The target was an HMA domain-containing protein from the Telluria group.

Target sequence: MQTTVLNIVGMSDAEKAQAVAATLQAMAGVSAINITTTRGQAEIKYDGAVVSPQILADQLSRAGYPAQPEGASSGSCCGGCCGG

Starting nanobody, numbered sequentially along the chain: QVQLQESGGGSVQAGGSLKLSCAASGRTFDILTIGWFRQAPGQDREFVATILGERIFIYADSVKGRFTISRDNAKNTGYLQMNSLKPEDTAVYYCAADERPPLYPDEGFDYWGQGTQVTVSS

This is the structural model for those sequences.
Amino acid sequence: MQTTVLNIVGMSDAEKAQAVAATLQAMAGVSAINITTTRGQAEIKYDGAVVSPQILADQLSRAGYPAQPEGASSGSCCGGCCGG
Amino acid sequence: QVQLQESGGGSVQAGGSLKLSCAASGRTFDILTIGWFRQAPGQDREFVATILGERIFIYADSVKGRFTISRDNAKNTGYLQMNSLKPEDTAVYYCAADERPPLYPDEGFDYWGQGTQVTVSS
């Protein structure tokens, strides 16, 4: 089992956190989910042979909760855009 | 009908620990979600933690890393382990349960306990 943290936009209360968790629980390969509501983060234990952090993030984005894996980049922009 | 009874509350000095229990009775085989809320005098009820099924754990930021929610499905009992307690944690703690997770923003928990007092002295 591997662990990832997703940063999730729009998850601001416990009700939205439950909806996000239900979306992830329906996916194959997800073992456990820990959510902190006001930080917009979900720590997910998953089977890397079945699913990946990007697949998890994509499913949440399709459900209306834009998400990115922690430490992932959507290109080289973060190094150039954020750094300067 | 599901009936909830909290236990484990009381007085403790700051830095101490308490473990709350929430025993469910009645038609307990349908319970999917167990949650803990608290209300201090003069404040609105505050979300603390929720466990959905066996694998989903949701915590408020104010308690993350200090409180741990768990459940025992064989005993139909939820638990809230509270460590590193602060005077600010003083409140009446309520157990809540539901047969399904809320699907809409205005849905709440269907079943509530009577509350248990937790007092943390400095």
């Amino acid at each position: 089992m591997q662990t990832t943290v997703l940063n999730i936009v729009g998850m601001s209360d416990a009700e939205k956190a439950q909806a996000v968790a239900a979306t992830l629980q329906a996916m194959a390969g997800v073992s456990a989910i820990n959510i902190t509501t006001t930080r917009g983060q979900a720590e997910i234990k998953y089977d890397g042979a079945v699913v990946s952090p990007q697949i998890l993030a994509d499913q949440l984005s399709r459900a209306g909760y834009p998400a990115q894996p922690e430490g992932a980049s959507s290109g080289s922009c973060c190094g150039g855009c954020c750094g300067g | 009908q599901v009936q909830l009874q909290e236990s484990g509350g009381g007085s403790v000095q700051a830095g101490g620990s308490l473990k709350l229990s929430c025993a469910a009775s009645g038609r307990t085989f349908d319970i999917l979600t167990i949650g803990w809320f608290r209300q201090a005098p003069g404040q609105d009820r505050e979300f603390v933690a929720t466990i959905l099924g066996e694998r989903i754990f949701i915590y408020a930021d104010s308690v993350k890393g200090r409180f741990t929610i768990s459940r025992d499905n064989a005993k139909n009992t939820g638990y809230l382990q509270m460590n590193s307690l602060k005077p600010e944690d003083t409140a009446v703690y309520y157990c809540a349960a539901d047969e399904r997770p809320p699907l809409y923003p205005d849905e709440g928990f269907d079943y509530w306990g009577q509350g248990t007092q937790v007092t943390v002295s400095s």

All structures and binding effects described here were computed, and none was measured.

## Candidate 1: Thr50, Ile58, Tyr59, Tyr104

The first candidate combined Thr50Val, Ile58Val and Tyr59Phe in the binder's CDR2 with Tyr104Phe in CDR3. The starting design had no reliable placement on the target, so the old residues had no known partners. What these edits did to predicted binding was weaken it. The placement remained uncertain, leaving no contacts to explain the decline, and the starting design was kept.

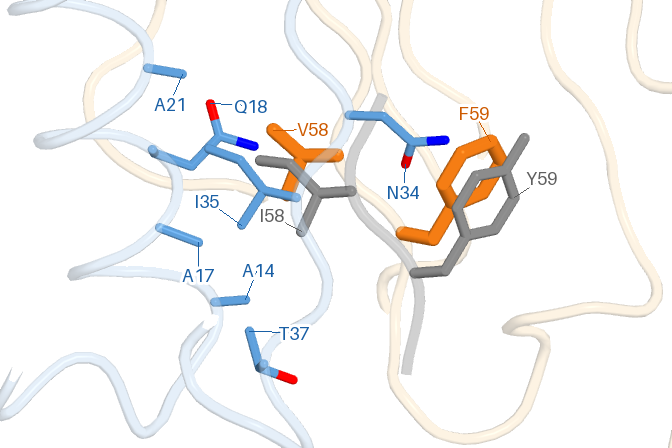
Ile58Val and Tyr59Phe near target Ala17, Gln18, Ile35 and Thr37, with old side chains gray, new ones orange and target residues blue. Throughout, dashed lines are the polar contacts of just the one model drawn; the text counts only contacts that most of the models share.

## Candidate 2: Arg55, Pro102

Arg55Thr in CDR2 was paired with Pro102Arg in CDR3, again at positions without established contacts. The binder with these edits was predicted to underperform the starting design. It too lacked a dependable pose, so the cause was unclear, and both edits were dropped.

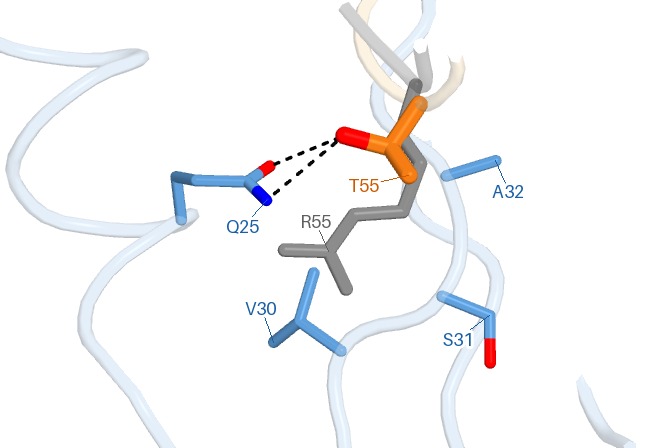
Arg55Thr beside target Gln25, Val30, Ser31 and Ala32.

## Candidate 3: Thr50, Tyr59

Thr50Glu and Tyr59Thr replaced two CDR2 residues whose partners were still unknown. Introducing them gave no real shift in predicted binding, and they were not kept. The model did, however, settle on a pose. Glu50 packed against target Gln18 and hydrogen-bonded to it, while the backbone of Thr59 bonded to the backbone of target Ile35 and Thr37, suggesting that CDR2 could lie alongside a target strand.

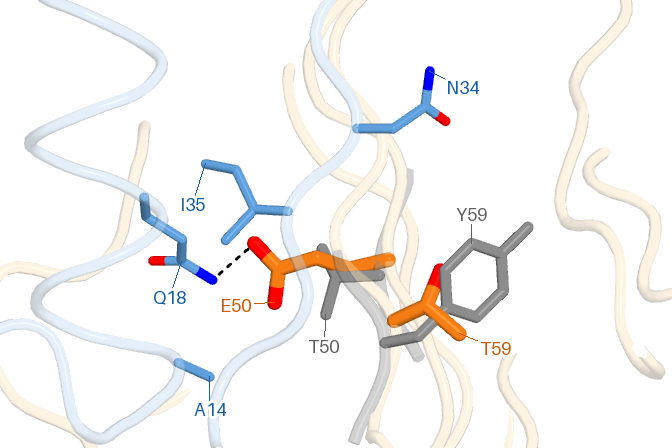
Tyr59Thr and Thr50Glu with target Ala14, Gln18, Asn34 and Ile35.

## Candidate 4: Arg55, Ile58

Arg55Leu and Ile58Arg removed a positive charge from one CDR2 position and added one at another; neither old residue had assignable contacts. Next to the starting design, this variant was predicted to bind the target worse. No trustworthy pose emerged to show why, and it was set aside.

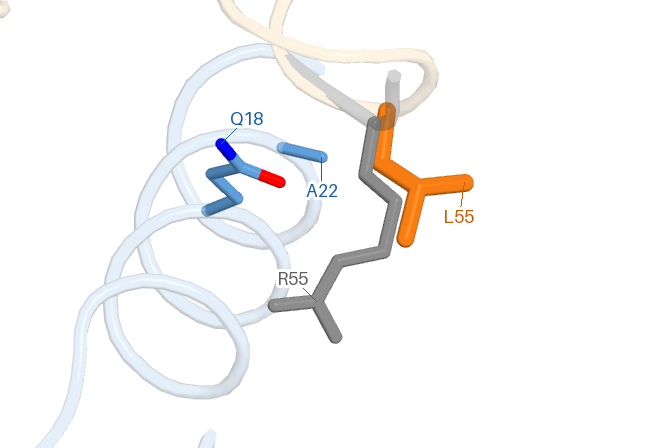
Arg55Leu near target Gln18 and Ala22, with the old binder laid onto the new pose.

## Candidate 5: Phe57, Tyr104

Phe57Trp enlarged a ring in CDR2, and Tyr104Ser removed one from CDR3. Neither old ring had a defined partner. With both swapped in, the nanobody ended up a stronger predicted binder and became the best design so far.

Trp57 rested on target Asn34 and made backbone hydrogen bonds with target Ile33 and Ile35, while Ser104 only grazed target Glu15. The broad indole may have steadied the pairing of the two backbones, although losing the tyrosine could also have helped.

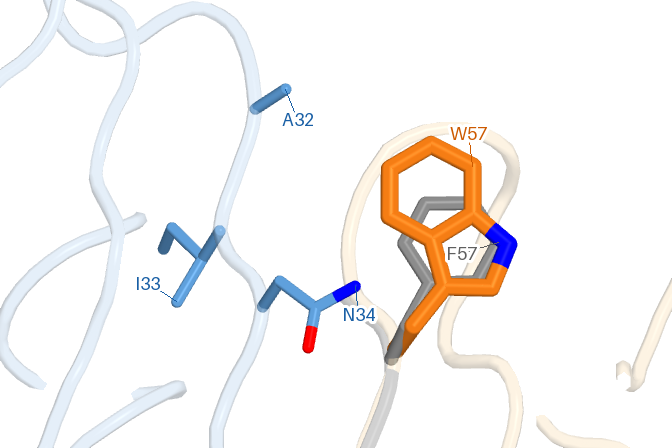
Phe57Trp alongside target Ala32, Ile33 and Asn34.

## Candidate 6: Pro101

Pro101Phe changed a CDR3 residue that had no consistent contact with the target. What this edit did to predicted binding was strengthen it, and it was carried forward.

Phe101 lay against Ala21, Ala22 and Gln25 of the target helix, and binder Leu52 and Leu103 gained packing on target Gln18. Alanines leave a low, nonpolar patch on a helix, and the phenyl ring probably covered surface that proline could not reach.

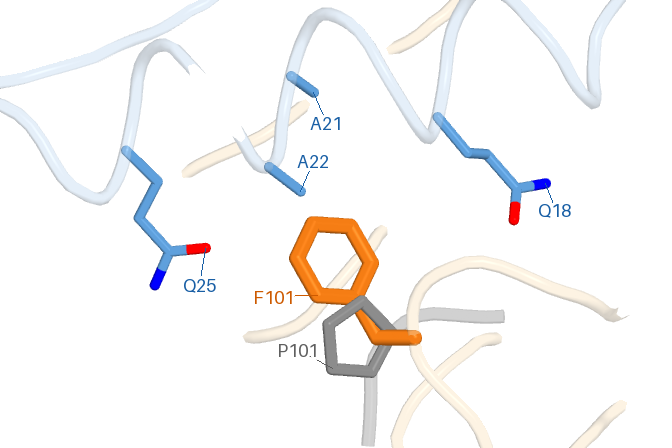
Pro101Phe with target Gln18, Ala21, Ala22 and Gln25.

## Candidate 7: Trp57, Pro105

Trp57Tyr came with Pro105Leu. Trp57 had packed on target Ala32 and Asn34 while pairing with the strand's backbone, whereas Pro105 had merely brushed target Glu15. The binder with these edits fell far short of the best design so far in predicted binding and was discarded. Its pose became uncertain. The smaller ring may have supported the strand pairing less well, but the leucine could not be ruled out.

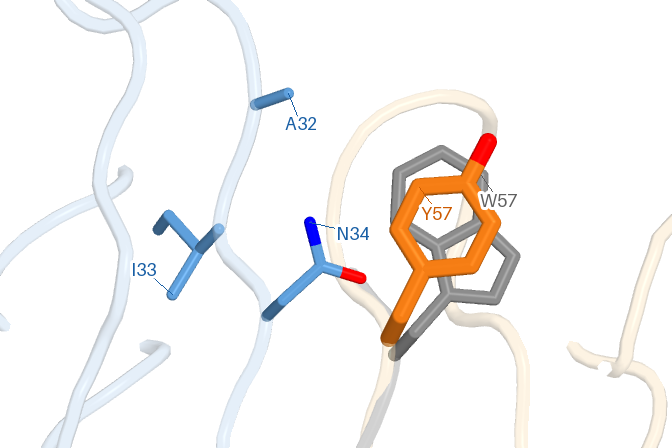
Trp57Tyr next to target Ala32, Ile33 and Asn34.

## Candidate 8: Pro102

Pro102Ile replaced a CDR3 proline that sat against target Gln18 and Ala22. Introducing it brought a steep decline in predicted binding, so the proline stayed. The variant could not be placed reliably. Proline restricts the backbone, and in this version of the loop that restraint may have been needed to hold neighboring Phe101 against the helix.

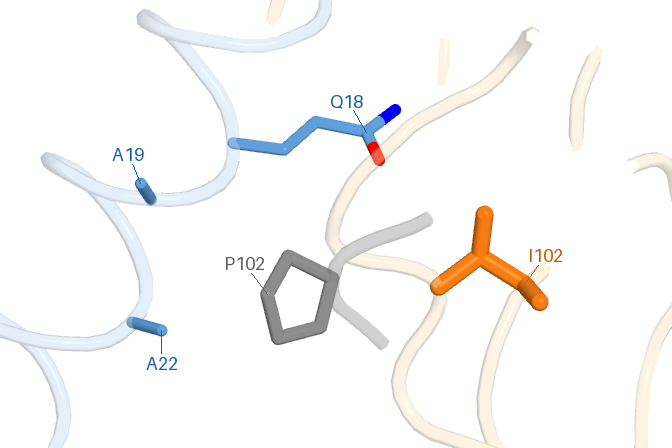
Pro102Ile facing target Gln18, Ala19 and Ala22.

## Candidate 9: Arg55, Ile58, Tyr59, Pro105

This candidate carried Arg55Met, Ile58Val, Tyr59Ser and Pro105Gly. Arg55 had packed on target Ser31 and hydrogen-bonded to the backbone of target Val30 and Ile33. Ile58 had nestled against target Ala17, Gln18 and Ile35, Tyr59 had paired its backbone with target Ile35 and Thr37, and Pro105 had skimmed target Glu15.

Next to the best design so far, the variant was predicted to bind much worse, and it was dropped. No clear pose survived. Methionine lacks arginine's hydrogen-bonding group and valine fills less space than isoleucine, but no single cause could be separated.

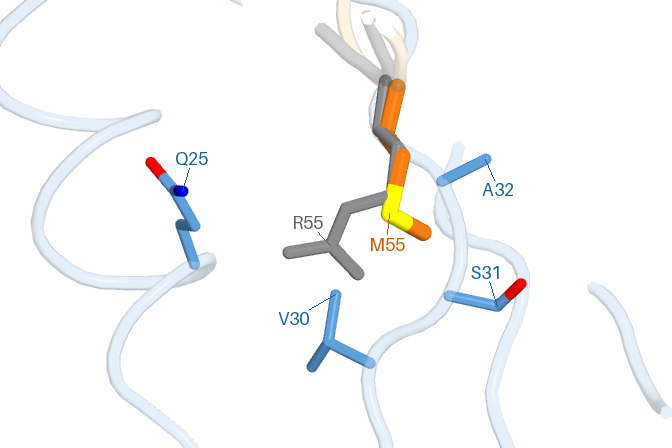
Arg55Met near target Val30, Ser31 and Ala32, with the variant laid onto the earlier design's pose.

## Candidate 10: Leu52, Arg55, Ile56, Tyr59

Leu52Arg, Arg55Thr, Ile56Asn and Tyr59Ile all fell in CDR2. Leu52 had leaned on target Gln18, and Ile56 on target Ala21, Gln25 and Ile33, while Arg55 and Tyr59 had bonded to the two ends of the target strand. With these swapped in, the nanobody ended up a far weaker predicted binder and was not kept. It had no dependable pose. Putting charged or polar groups at two nonpolar packing positions was one plausible cause among several.

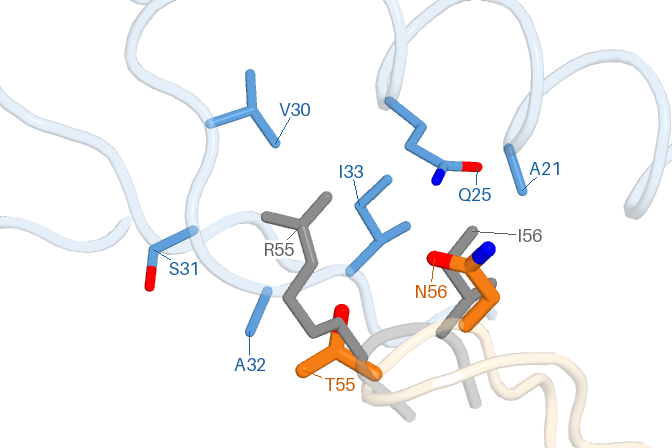
Arg55Thr and Ile56Asn near target Ala21, Gln25, Ser31 and Ile33, with the variant laid onto the earlier design's pose.

## Candidate 11: Ile58, Tyr59

Ile58Val and Tyr59Asp altered the residue packed between the target's helix and strand and its neighbor, whose backbone bonded to target Ile35 and Thr37. What the pair did to predicted binding was weaken it sharply, and both were dropped.

The pose was again unresolved. Aspartate favors strand conformations poorly, and valine may have left a gap. All three candidates containing Val58 had fared worse, though none tested it alone.

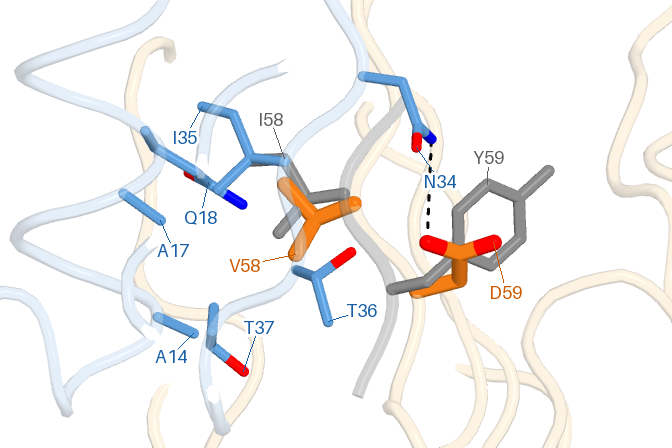
Ile58Val and Tyr59Asp with target Ala17, Gln18, Ile35 and Thr37.

## Candidate 12: Arg55, Glu99, Leu103

Arg55Asn was combined with Glu99Arg and Leu103Pro in CDR3. Arg55 had held the target around Val30, Ser31 and Ile33, Glu99 had no steady partner, and Leu103 had both packed on target Gln18 and bonded to it through its own backbone. The binder with these edits was predicted to outbind the best design so far and took its place.

Asn55 hydrogen-bonded to the backbone of target Ser31 and kept the pairing with target Ile33. Pro103 retained the packing on Gln18 without the hydrogen bond, and Arg99 made no lasting contact. A compact polar side chain, a stiffer loop or the added positive charge could each have contributed.

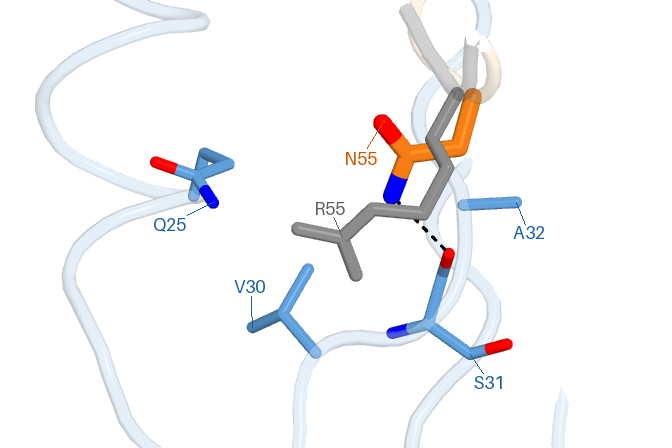
Arg55Asn beside target Gln25, Val30, Ser31 and Ala32.

## Candidate 13: Pro105

Pro105Arg changed the CDR3 residue that lightly touched target Glu15. Introducing it gave essentially no shift in predicted binding, and it was not adopted. Despite the opposite charges, Arg105 also only grazed Glu15, so proximity alone apparently did not secure a useful ion pair.

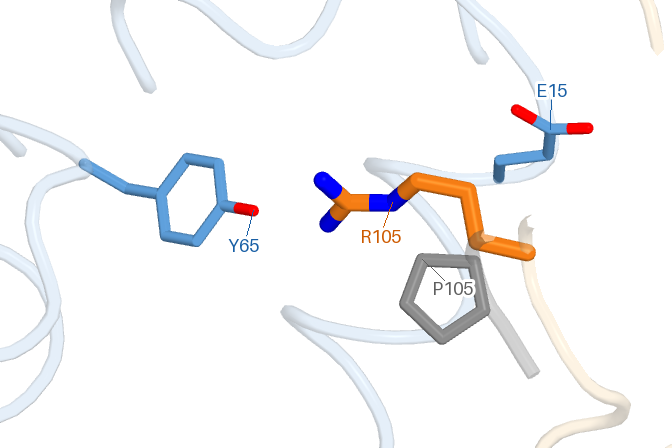
Pro105Arg with target Glu15 and Tyr65.

## Candidate 14: Leu52

Leu52Ile rearranged the branching of a CDR2 side chain that packed on target Gln18. Next to the best design so far, this variant was predicted to bind about equally well, so leucine remained. Ile52 made only slight contact with Gln18. Binder Phe101 gained packing on target Ala21 while framework Asp61 lost it on target Thr38, and these small changes may have canceled out.

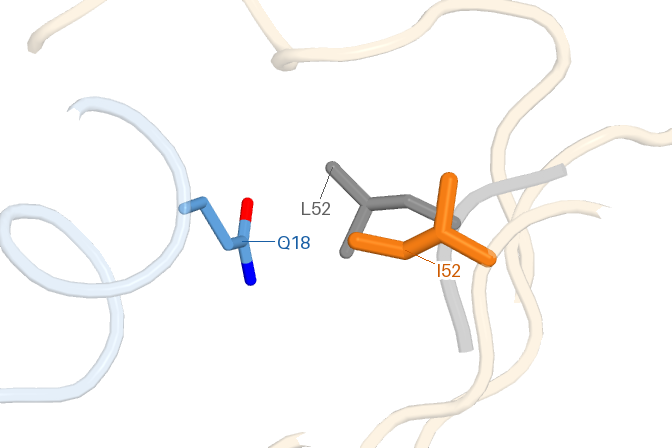
Leu52Ile near target Gln18.

## Candidate 15: Thr33

Thr33Ser took a methyl group from a CDR1 residue that scarcely reached target Gln18. With it swapped in, the nanobody ended up binding much like the best design so far in the prediction, and the edit was not kept. Ser33 had no regular contact, and binder Asp61 lost its packing on target Thr38. Neither contact appeared to matter much.

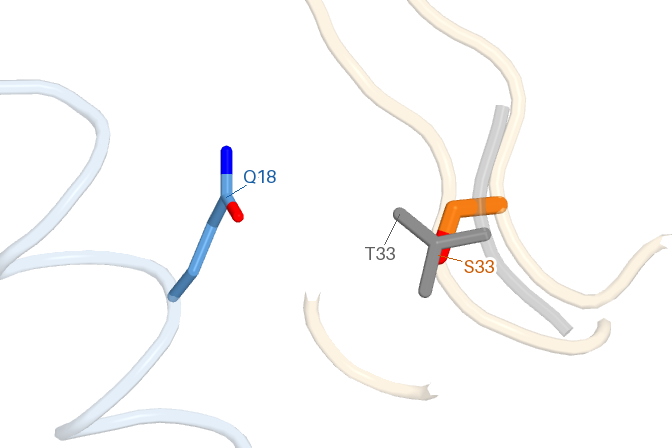
Thr33Ser near target Gln18.

## Candidate 16: Leu52, Pro102, Phe109, Asp110

Leu52Ile and Pro102Ile returned, joined by Phe109Trp and Asp110Ala in CDR3. Leu52 had packed on target Gln18, and Pro102 on target Gln18 and Ala22. Phe109 had brushed Gln18, and Asp110 had no steady partner. What the four edits did to predicted binding was strengthen it, and all were carried forward.

Ile102 packed on target Gln18 and Ala19, Ile52 and Trp109 only skimmed Gln18, and Ala110 stayed clear. Binder Phe101 gained contact with target Ala21, while binder Pro103 and Asp61 lost their packing on target Gln18 and Thr38, respectively.

Pro102Ile had been very costly alone in candidate 8, so its effect seemed to depend on context. Perhaps the proline now at 103 supplied the restraint once provided at 102, or the accompanying edits compensated.

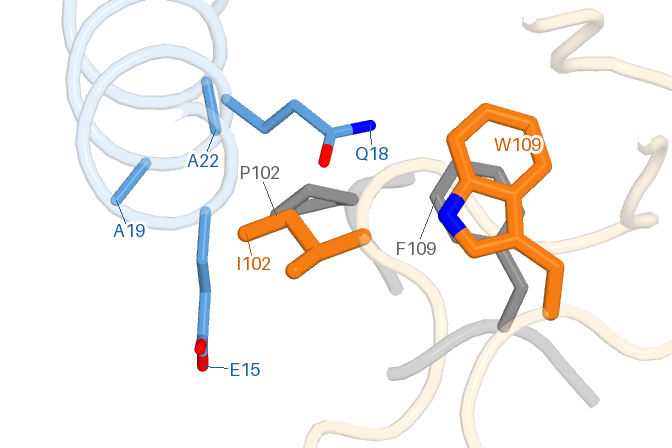
Pro102Ile and Phe109Trp with target Glu15, Gln18, Ala19 and Ala22.

## Candidate 17: Pro105, Glu107

Pro105Arg was tried again, now with Glu107Arg. Pro105 still just reached target Glu15, and Glu107 had no consistent contact. The binder with both arginines was predicted to outbind the best design so far and replaced it.

Arg105 grazed Glu15 and Arg107 found no steady partner, so direct contacts did not explain the gain. Pro105Arg had been neutral in an earlier background, which pointed tentatively to the charge reversal at 107 or the combination. A more positive CDR3 may have suited the neighborhood of Glu15.

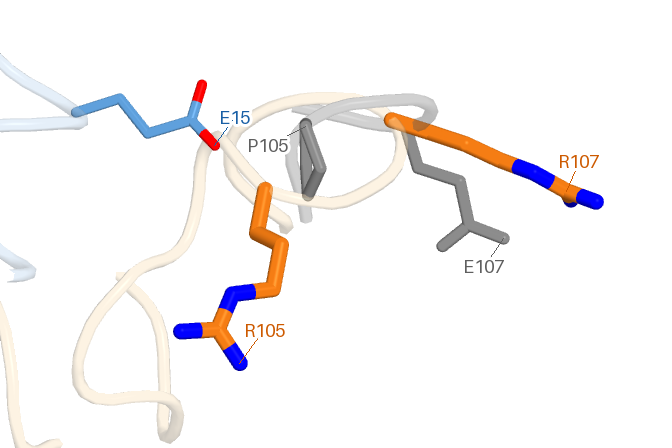
Pro105Arg and Glu107Arg near target Glu15.

## Candidate 18: Asp30, Asp106

Asp30Gly in CDR1 and Asp106Gly in CDR3 removed two acidic side chains, neither in steady contact with the target. Introducing them gave an improvement in predicted binding, and both were kept. The glycines made no lasting contacts either, so the benefit was presumably indirect, through reduced negative charge or greater backbone freedom.

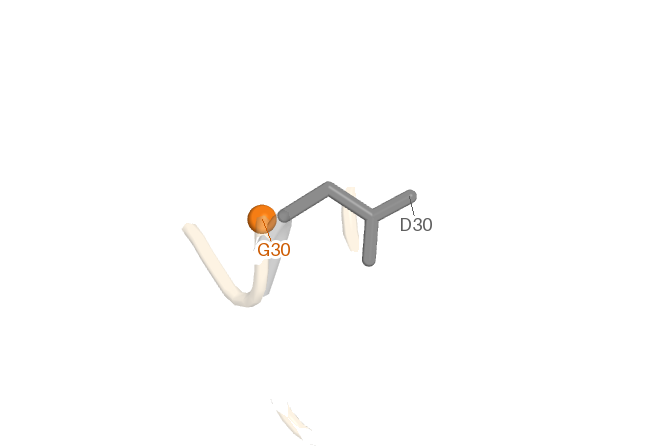
Asp30Gly, with no target residue close enough to be drawn.

## The resulting design

Candidate 18 was the best design overall, predicted to bind far better than the start and with a confidently modelled interface. It accumulated the edits of candidates 5, 6, 12, 16, 17 and 18.

Final sequence: QVQLQESGGGSVQAGGSLKLSCAASGRTFGILTIGWFRQAPGQDREFVATIIGENIWIYADSVKGRFTISRDNAKNTGYLQMNSLKPEDTAVYYCAADRRFIPSRGRGWAYWGQGTQVTVSS

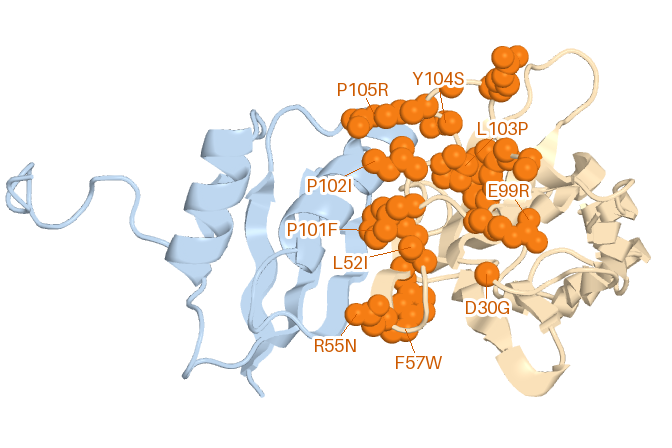
The whole final complex, with the target pale blue, the binder pale orange and side chains that differ from the start as orange spheres.

## What the predictions favored

The predictions favored a CDR2 that paired backbone to backbone with the target strand, through binder Asn55, Trp57 and Tyr59 and target Ile33, Ile35 and Thr37. Asparagine suited position 55, where it also bonded to target Gln25 and the Ser31 backbone, and a large ring suited 57. Between them and just beyond, the nonpolar Ile56 and Ile58 packed against both strand and helix.

On the target helix, the models favored an aromatic ring at binder position 101, over Ala21 and Ala22, the clearest gain from a single edit. Ile102 covered target Gln18 and Ala19, but succeeded only in a remodelled loop containing Pro103. In the final model, binder Arg105 formed a salt bridge with target Glu15. The framework contributed too: Phe47 packed on target Ala14 and Thr37, Lys64 hydrogen-bonded to target Asn34, and Asp61 formed a salt bridge with target Arg39.

The predictions leaned against surplus acidic residues in CDR3, a smaller ring at 57, and shorter or polar replacements for the isoleucines at 56 and 58, although each of these lessons came from combined edits. They also argued against removing the proline at 102 without other changes to the loop.